# Design review: an antibody Fv against a Ner DNA-binding domain protein

A glutamate in a loop just past the end of a helix was the landmark of this site, with a second glutamate and a hydrophobic patch close by. The target was a Ner winged helix-turn-helix DNA-binding domain-containing protein. All structures and outcomes here were computed predictions, and none came from an experiment.

Target sequence: MNLYVNIKMDRNQIKKALSEKGYDFSMLAEVMERSPSLVSKVAARQAKSRLIANAIAKVLGRDIREIFPDVVEYHHPKATNNSEREQRKDQLAKLLKAK

Starting Fv: VH: QVQLVQSGAEVKKPGASVKVSCKASGYISNILGFNWMRQAPGQGLEWMGWILILVGHAKYADKFQGRVTFTLDTSISTAYMELSRLRSDDTAVYYCARRVQLGLFALPYWGQGTLVTVSS VL: DVVMTQSPLSLPVTLGQPASISCRSSQSLLDSQGNTRLHWYLQKPGQSPQLLIYKASNRFSGVPDRFSGSGSGTDFTLKISRVEAEDVGVYYCMQNVQSPYTFGQGTKLEIK

Numbering is sequential along each chain. Binder residues carry VH or VL, and unprefixed residues belong to the target.

At the start, the loop glutamate, E33, met VH W50, VH R99, VL R37 and VL Y101. CDR-H3 gathered around E30, CDR-H1 lay against Y23 and V31, and CDR-H2 covered V31, M32, L51, A55 and K58. Each variant was made from and compared with the baseline, meaning the best design so far.

## 1. VH L52I+F105R

VH L52I+F105R was predicted to bind more weakly than the baseline. VH L52 had rested on M32 and VH F105 on E30, but the variant could not be placed reliably, so neither mutation could be singled out.

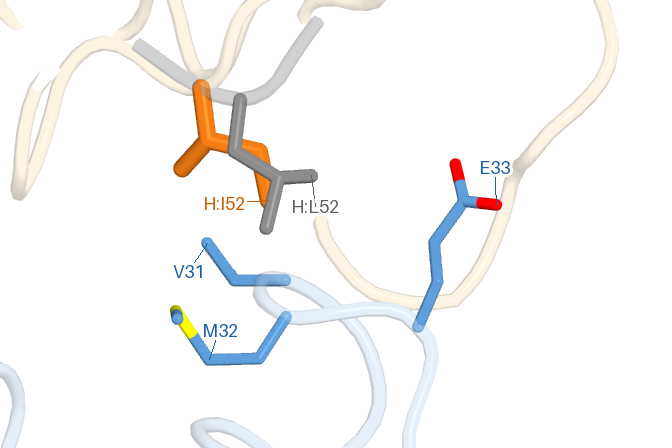
VH L52I is shown near V31, M32 and E33, with the old side chain gray, the new one orange and target residues blue. Here and below, any dashes link polar atoms that lie close in one sampled model; a bond that most other predictions lack is treated as absent in the text.

## 2. VH G103A + VL Y101I

VH G103A + VL Y101I was a large loss for modelled binding. The VH G103 backbone had hydrogen-bonded to E30, and VL Y101 to E33. No dependable pose emerged. Isoleucine lacks tyrosine's hydroxyl, and alanine may have restricted a turn that needed glycine.

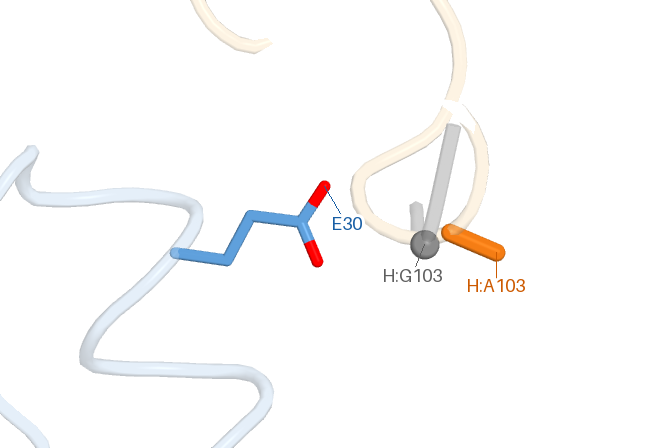
VH G103A is shown near E30, with the variant laid onto the earlier pose.

## 3. VH L32G

With VH L32G, predicted binding strength held about level, and the baseline stayed. In CDR-H1, packing against V31 gave way to a hydrogen bond between the backbones. VH I31 lost Y23 and V31, and VL Y101 its bond to E33, while VH L54 reached M32 and VH R99 bonded to the E30 backbone. These changes may have cancelled out.

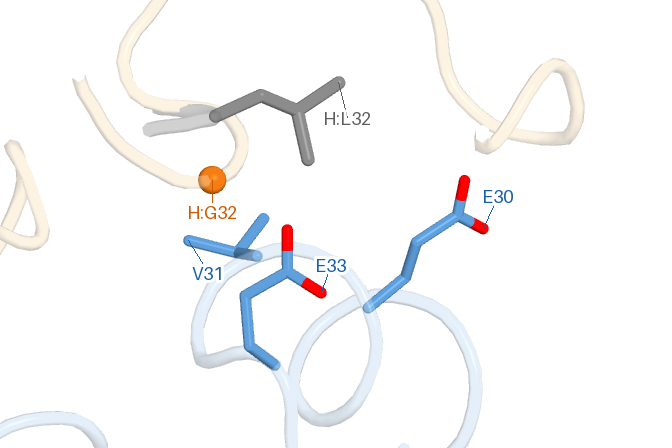
VH L32G is shown near E30, V31 and E33.

## 4. VH G33S

VH G33S had a favorable computed effect on binding and entered the baseline. This CDR-H1 glycine had made no consistent contact, and serine only grazed E33. A small hydroxyl group suits a nearby carboxylate, and serine may also have steadied the loop, but so light a contact left the cause uncertain.

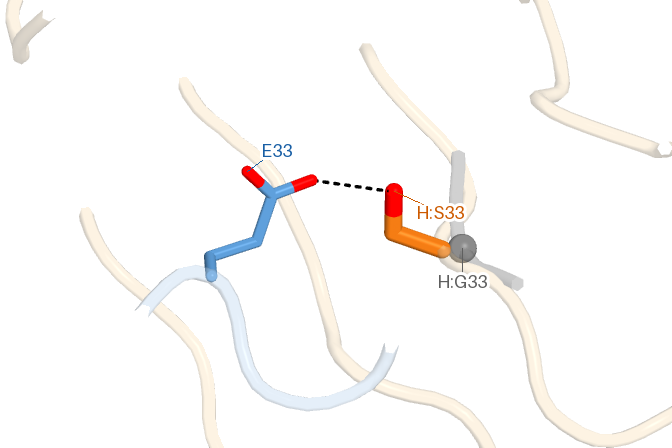
VH G33S is shown beside E33.

## 5. VH I31M+S33Y

VH I31M+S33Y was flagged for a large predicted affinity loss. Methionine kept isoleucine's contacts with Y23 and V31. Tyrosine went beyond serine's light touch, pressing on V31 and E33 and bonding to the V31 backbone. However, VH L54 lost V31 and its backbone bond to K58, and VH V55 lost M32, suggesting that added bulk displaced CDR-H2.

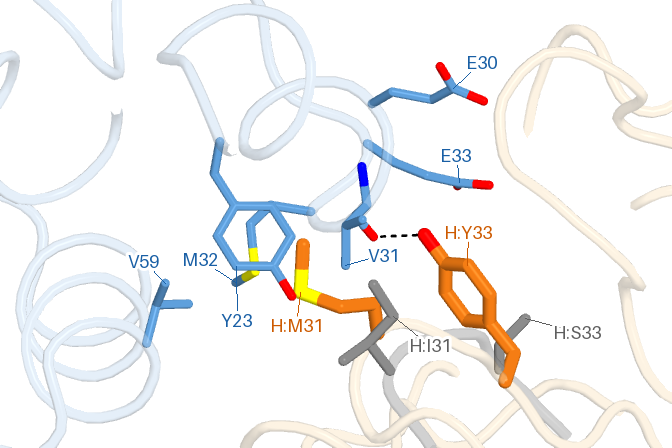
VH I31M+S33Y is shown near Y23, V31 and E33, with the old binder laid onto the new pose.

## 6. VH L32G + VL Y101I

Given VH L32G + VL Y101I, binding was expected to fall far short of the baseline. Glycine only brushed V31, isoleucine gave up tyrosine's bond to E33, and VH L54 left V31. Variant 3 had tolerated VH L32G on an earlier baseline, pointing toward the VL mutation. That variant also lost the E33 bond, however, so the tyrosine ring itself may have mattered.

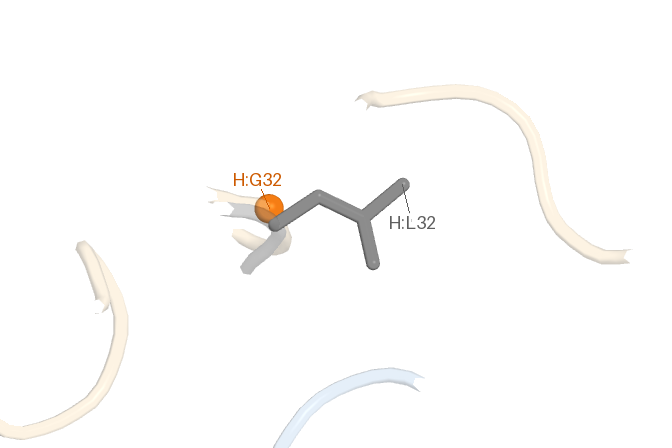
VH L32G is shown with the old binder laid onto the new pose and no target residue close enough to draw.

## 7. VH I28T+F105W

VH I28T+F105W was predicted to bind more strongly, and both mutations joined the baseline. VH position 28 had no lasting target contact before or after. In CDR-H3, tryptophan lay against E30 as phenylalanine had. Its broader ring may have covered the glutamate better, but the two mutations were never separated.

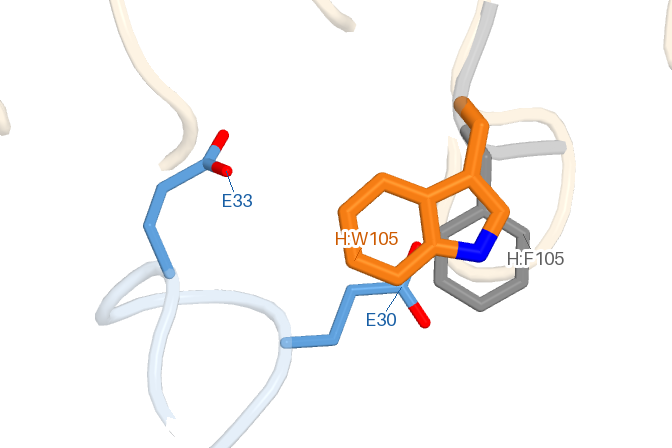
VH F105W is shown near E30 and E33.

## 8. VH L32I+L54G

VH L32I+L54G was a heavy loss for computed binding, with no trustworthy pose. VH L32 had touched V31, while VH L54 had nestled among V31, A55, K58 and V59. Glycine plausibly left that largely hydrophobic patch unfilled, though the isoleucine could also have contributed.

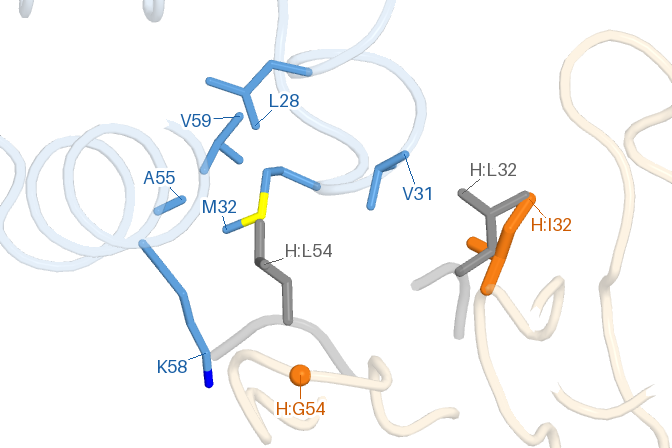
VH L32I+L54G is shown near V31, A55, K58 and V59.

## 9. VH S33G+H57Y

For VH S33G+H57Y, modelled binding strength shrank sharply. Glycine removed the faint contact with E33, while tyrosine in CDR-H2 rested on L51 as histidine had. Undoing variant 4 probably cost something, but the contacts did not explain the size of the drop.

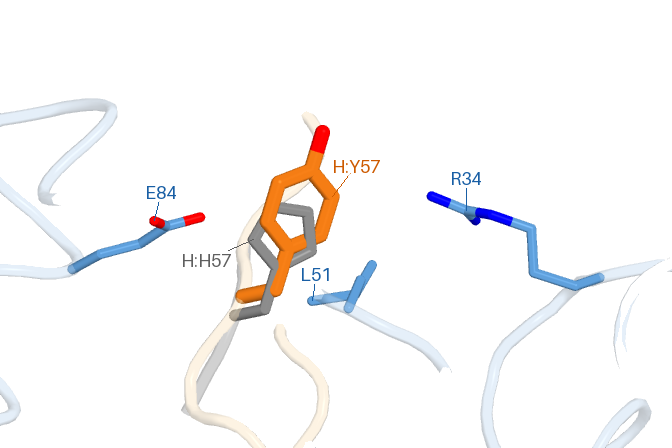
VH H57Y is shown near R34, L51 and E84, with the old binder laid onto the new pose.

## 10. VH V55E+H57L

VH V55E+H57L had a strongly unfavorable predicted effect on binding. VH V55 had sat against M32, N54 and A55, and VH H57 against L51; the new pose was uncertain. Placing a carboxylate on this mostly nonpolar surface was a likely penalty, although it was not tested alone.

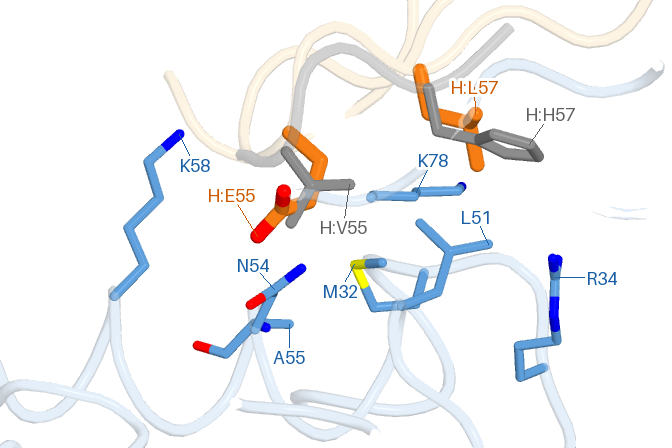
VH V55E+H57L is shown near M32, L51, N54 and A55.

## 11. VH V55F+Q101I

VH V55F+Q101I raised a flag for a large loss of computed affinity. Phenylalanine kept N54 and A55 but traded M32 for K58, while either residue at VH position 101 only skimmed E30. VH H57 gained a hydrogen bond to R34, yet VH I31 lost Y23 and VH L54 its backbone bond to K58. The ring may have been too large for valine's place.

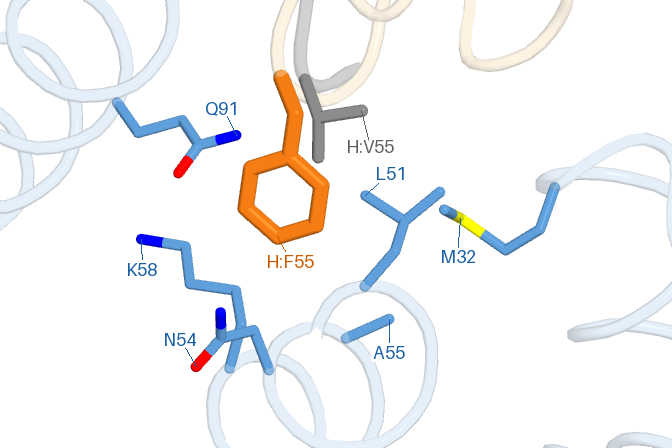
VH V55F is shown near M32, N54, A55 and K58, with the old binder laid onto the new pose.

## 12. VH R99K + VL Y101K

With VH R99K + VL Y101K, the Fv was expected to trail the baseline in binding. Arginine had formed salt bridges with E30 and E33 and bonded to the E30 backbone, while tyrosine had bonded to E33. Both lysines paired with E33 alone, and the pose shifted. Extra positive charge apparently could not replace a guanidinium group spanning both glutamates.

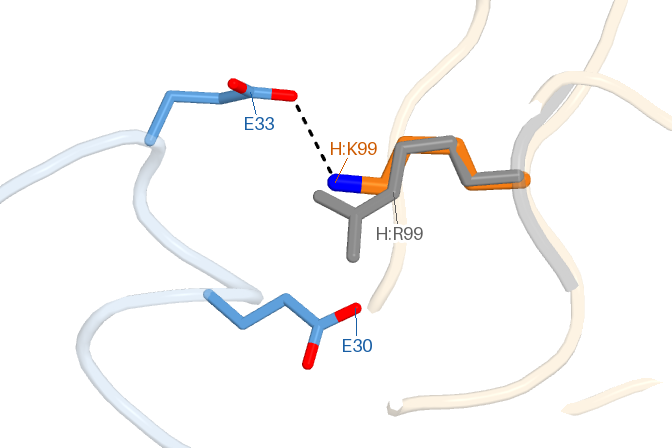
VH R99K is shown near E30 and E33, with the old binder laid onto the new pose.

## 13. VH W50N+V55H

VH W50N+V55H was predicted to bind far more weakly. Asparagine replaced tryptophan's packing against E33 with a hydrogen bond, and histidine kept N54 and A55 but lost M32. CDR-H1 lost its packing against Y23 and V31, and VH K59 approached the similarly charged R34. Poorer coverage and repulsion could both have contributed.

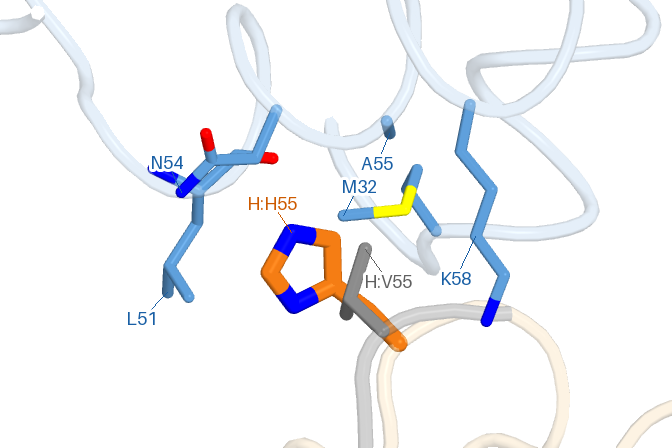
VH V55H is shown near M32, N54 and A55.

## 14. VH L54W

VH L54W was a large loss for predicted binding. Tryptophan retained leucine's contacts and added L28 and M32, but VH V55 exchanged A55 for L51, and VH I31 lost Y23. The bigger side chain touched more of the target, seemingly at the expense of its neighbors' fit.

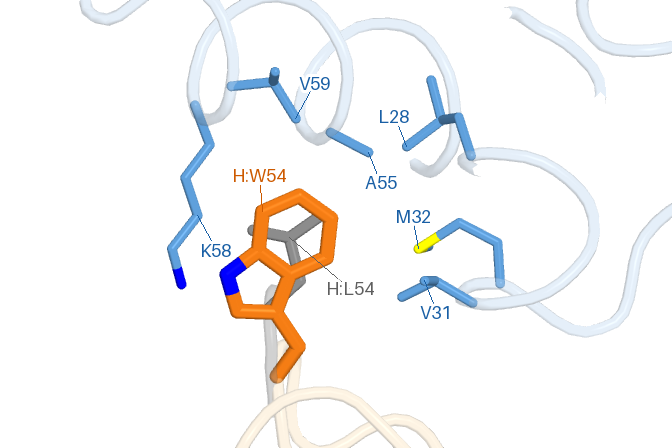
VH L54W is shown among L28, V31, M32, A55, K58 and V59.

## 15. VH L54N+V55L

For VH L54N+V55L, computed binding strength fell steeply, and no reliable placement was found. The original pair had covered the patch around V31, M32, A55 and V59. A polar amide probably suited that surface poorly, and leucine may have crowded valine's position.

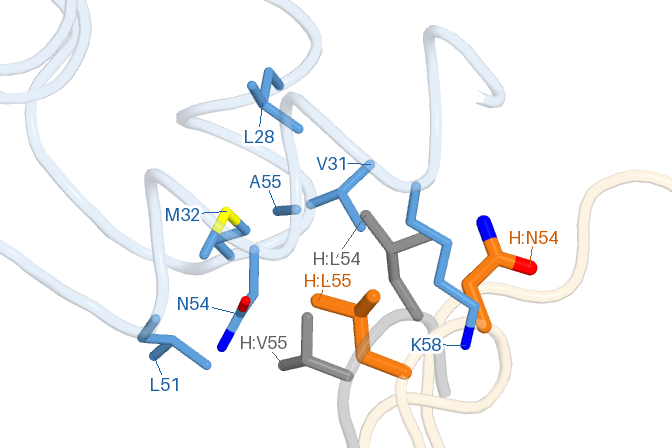
VH L54N+V55L is shown near V31, M32, A55 and K58.

## 16. VH I53V+L102Y

VH I53V+L102Y had a favorable modelled effect on binding and became the baseline. Neither residue at VH position 53 held a target contact. In CDR-H3, tyrosine kept leucine's contacts with M27 and E30 and extended to V31. VH L32 also reached E30, and VH S33 now lay against E33 and hydrogen-bonded to it. The ring may have helped seat CDR-H1, though an indirect role for the valine remained possible.

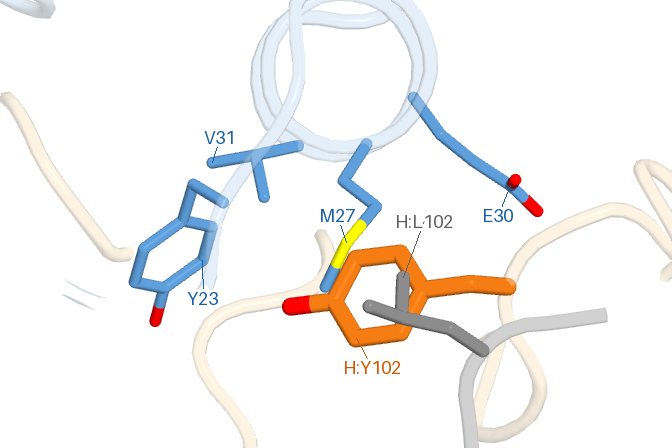
VH L102Y is shown near Y23, M27, E30 and V31.

## 17. VH Y102E

VH Y102E was flagged for a steep drop in predicted affinity. Glutamate lost M27 and V31 and scarcely met E30. VH I31 also left Y23 and V31, and VH S33 lost its bond to E33. Removing the ring and setting an acid near E30 were both plausible causes.

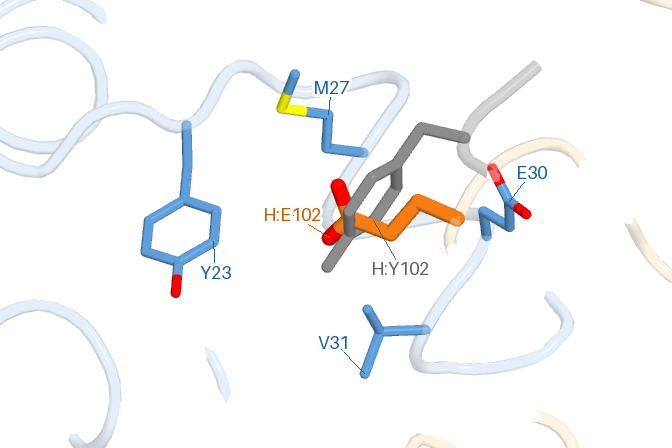
VH Y102E is shown near Y23, M27, E30 and V31.

## 18. VH L52D+L54D

Given VH L52D+L54D, binding was expected to fall far below the baseline, and the pose was unresolved. VH L52 had covered M32 and E33, and VH L54 the adjoining hydrophobic patch. Aspartates would be costly to bury there, and E33 may have repelled the nearer one.

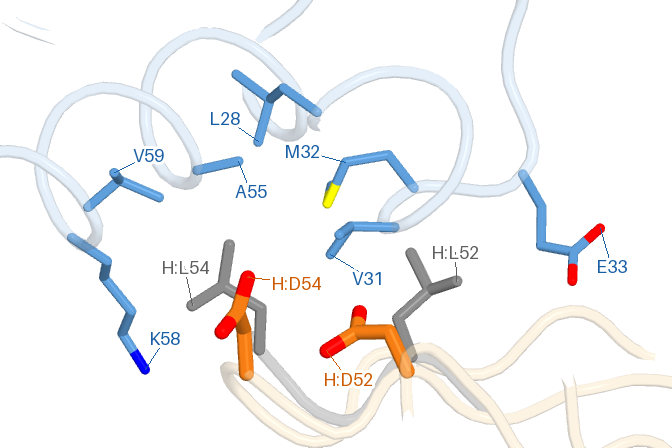
VH L52D+L54D is shown near V31, M32, E33 and A55, with the variant laid onto the earlier pose.

## The final design and the target's preferences

The best design was variant 16, carrying VH I28T+G33S+I53V+L102Y+F105W with VL unchanged. Its predicted binding ranked far above the start, and its interface was modelled with confidence.

Final Fv: VH: QVQLVQSGAEVKKPGASVKVSCKASGYTSNILSFNWMRQAPGQGLEWMGWILVLVGHAKYADKFQGRVTFTLDTSISTAYMELSRLRSDDTAVYYCARRVQYGLWALPYWGQGTLVTVSS VL: DVVMTQSPLSLPVTLGQPASISCRSSQSLLDSQGNTRLHWYLQKPGQSPQLLIYKASNRFSGVPDRFSGSGSGTDFTLKISRVEAEDVGVYYCMQNVQSPYTFGQGTKLEIK

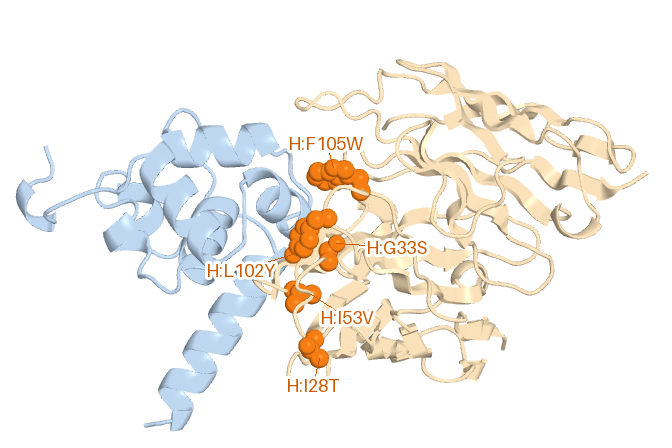
The final complex is shown with the target pale blue, the binder pale orange and side chains that differ from the start as orange spheres.

Around E30 and E33, the predictions favored hydrogen-bond donors and aromatic cover. VH R99 bridged both glutamates. VH S33 and VL Y101 bonded to E33 with VH W50 alongside, while VH G103 and VH W105 made backbone hydrogen bonds to E30. VH Y102 covered M27, E30 and V31.

On the hydrophobic patch, they favored moderately sized aliphatic side chains at VH L52, VH L54 and VH V55, flanked by VH H57 on L51 and VH I31 on Y23 and V31. VH position 32 tolerated glycine in the starting design.

The clearest things to avoid, each tested alone, were tryptophan at VH position 54 and glutamate at VH position 102. Paired mutations also argued against glycine or polar residues at VH position 54, larger or charged residues at VH position 55, bulk at VH position 33, and replacing VH R99 or VL Y101. Overall, the predictions favored side chains that fitted their own place while leaving neighboring loops seated on the target.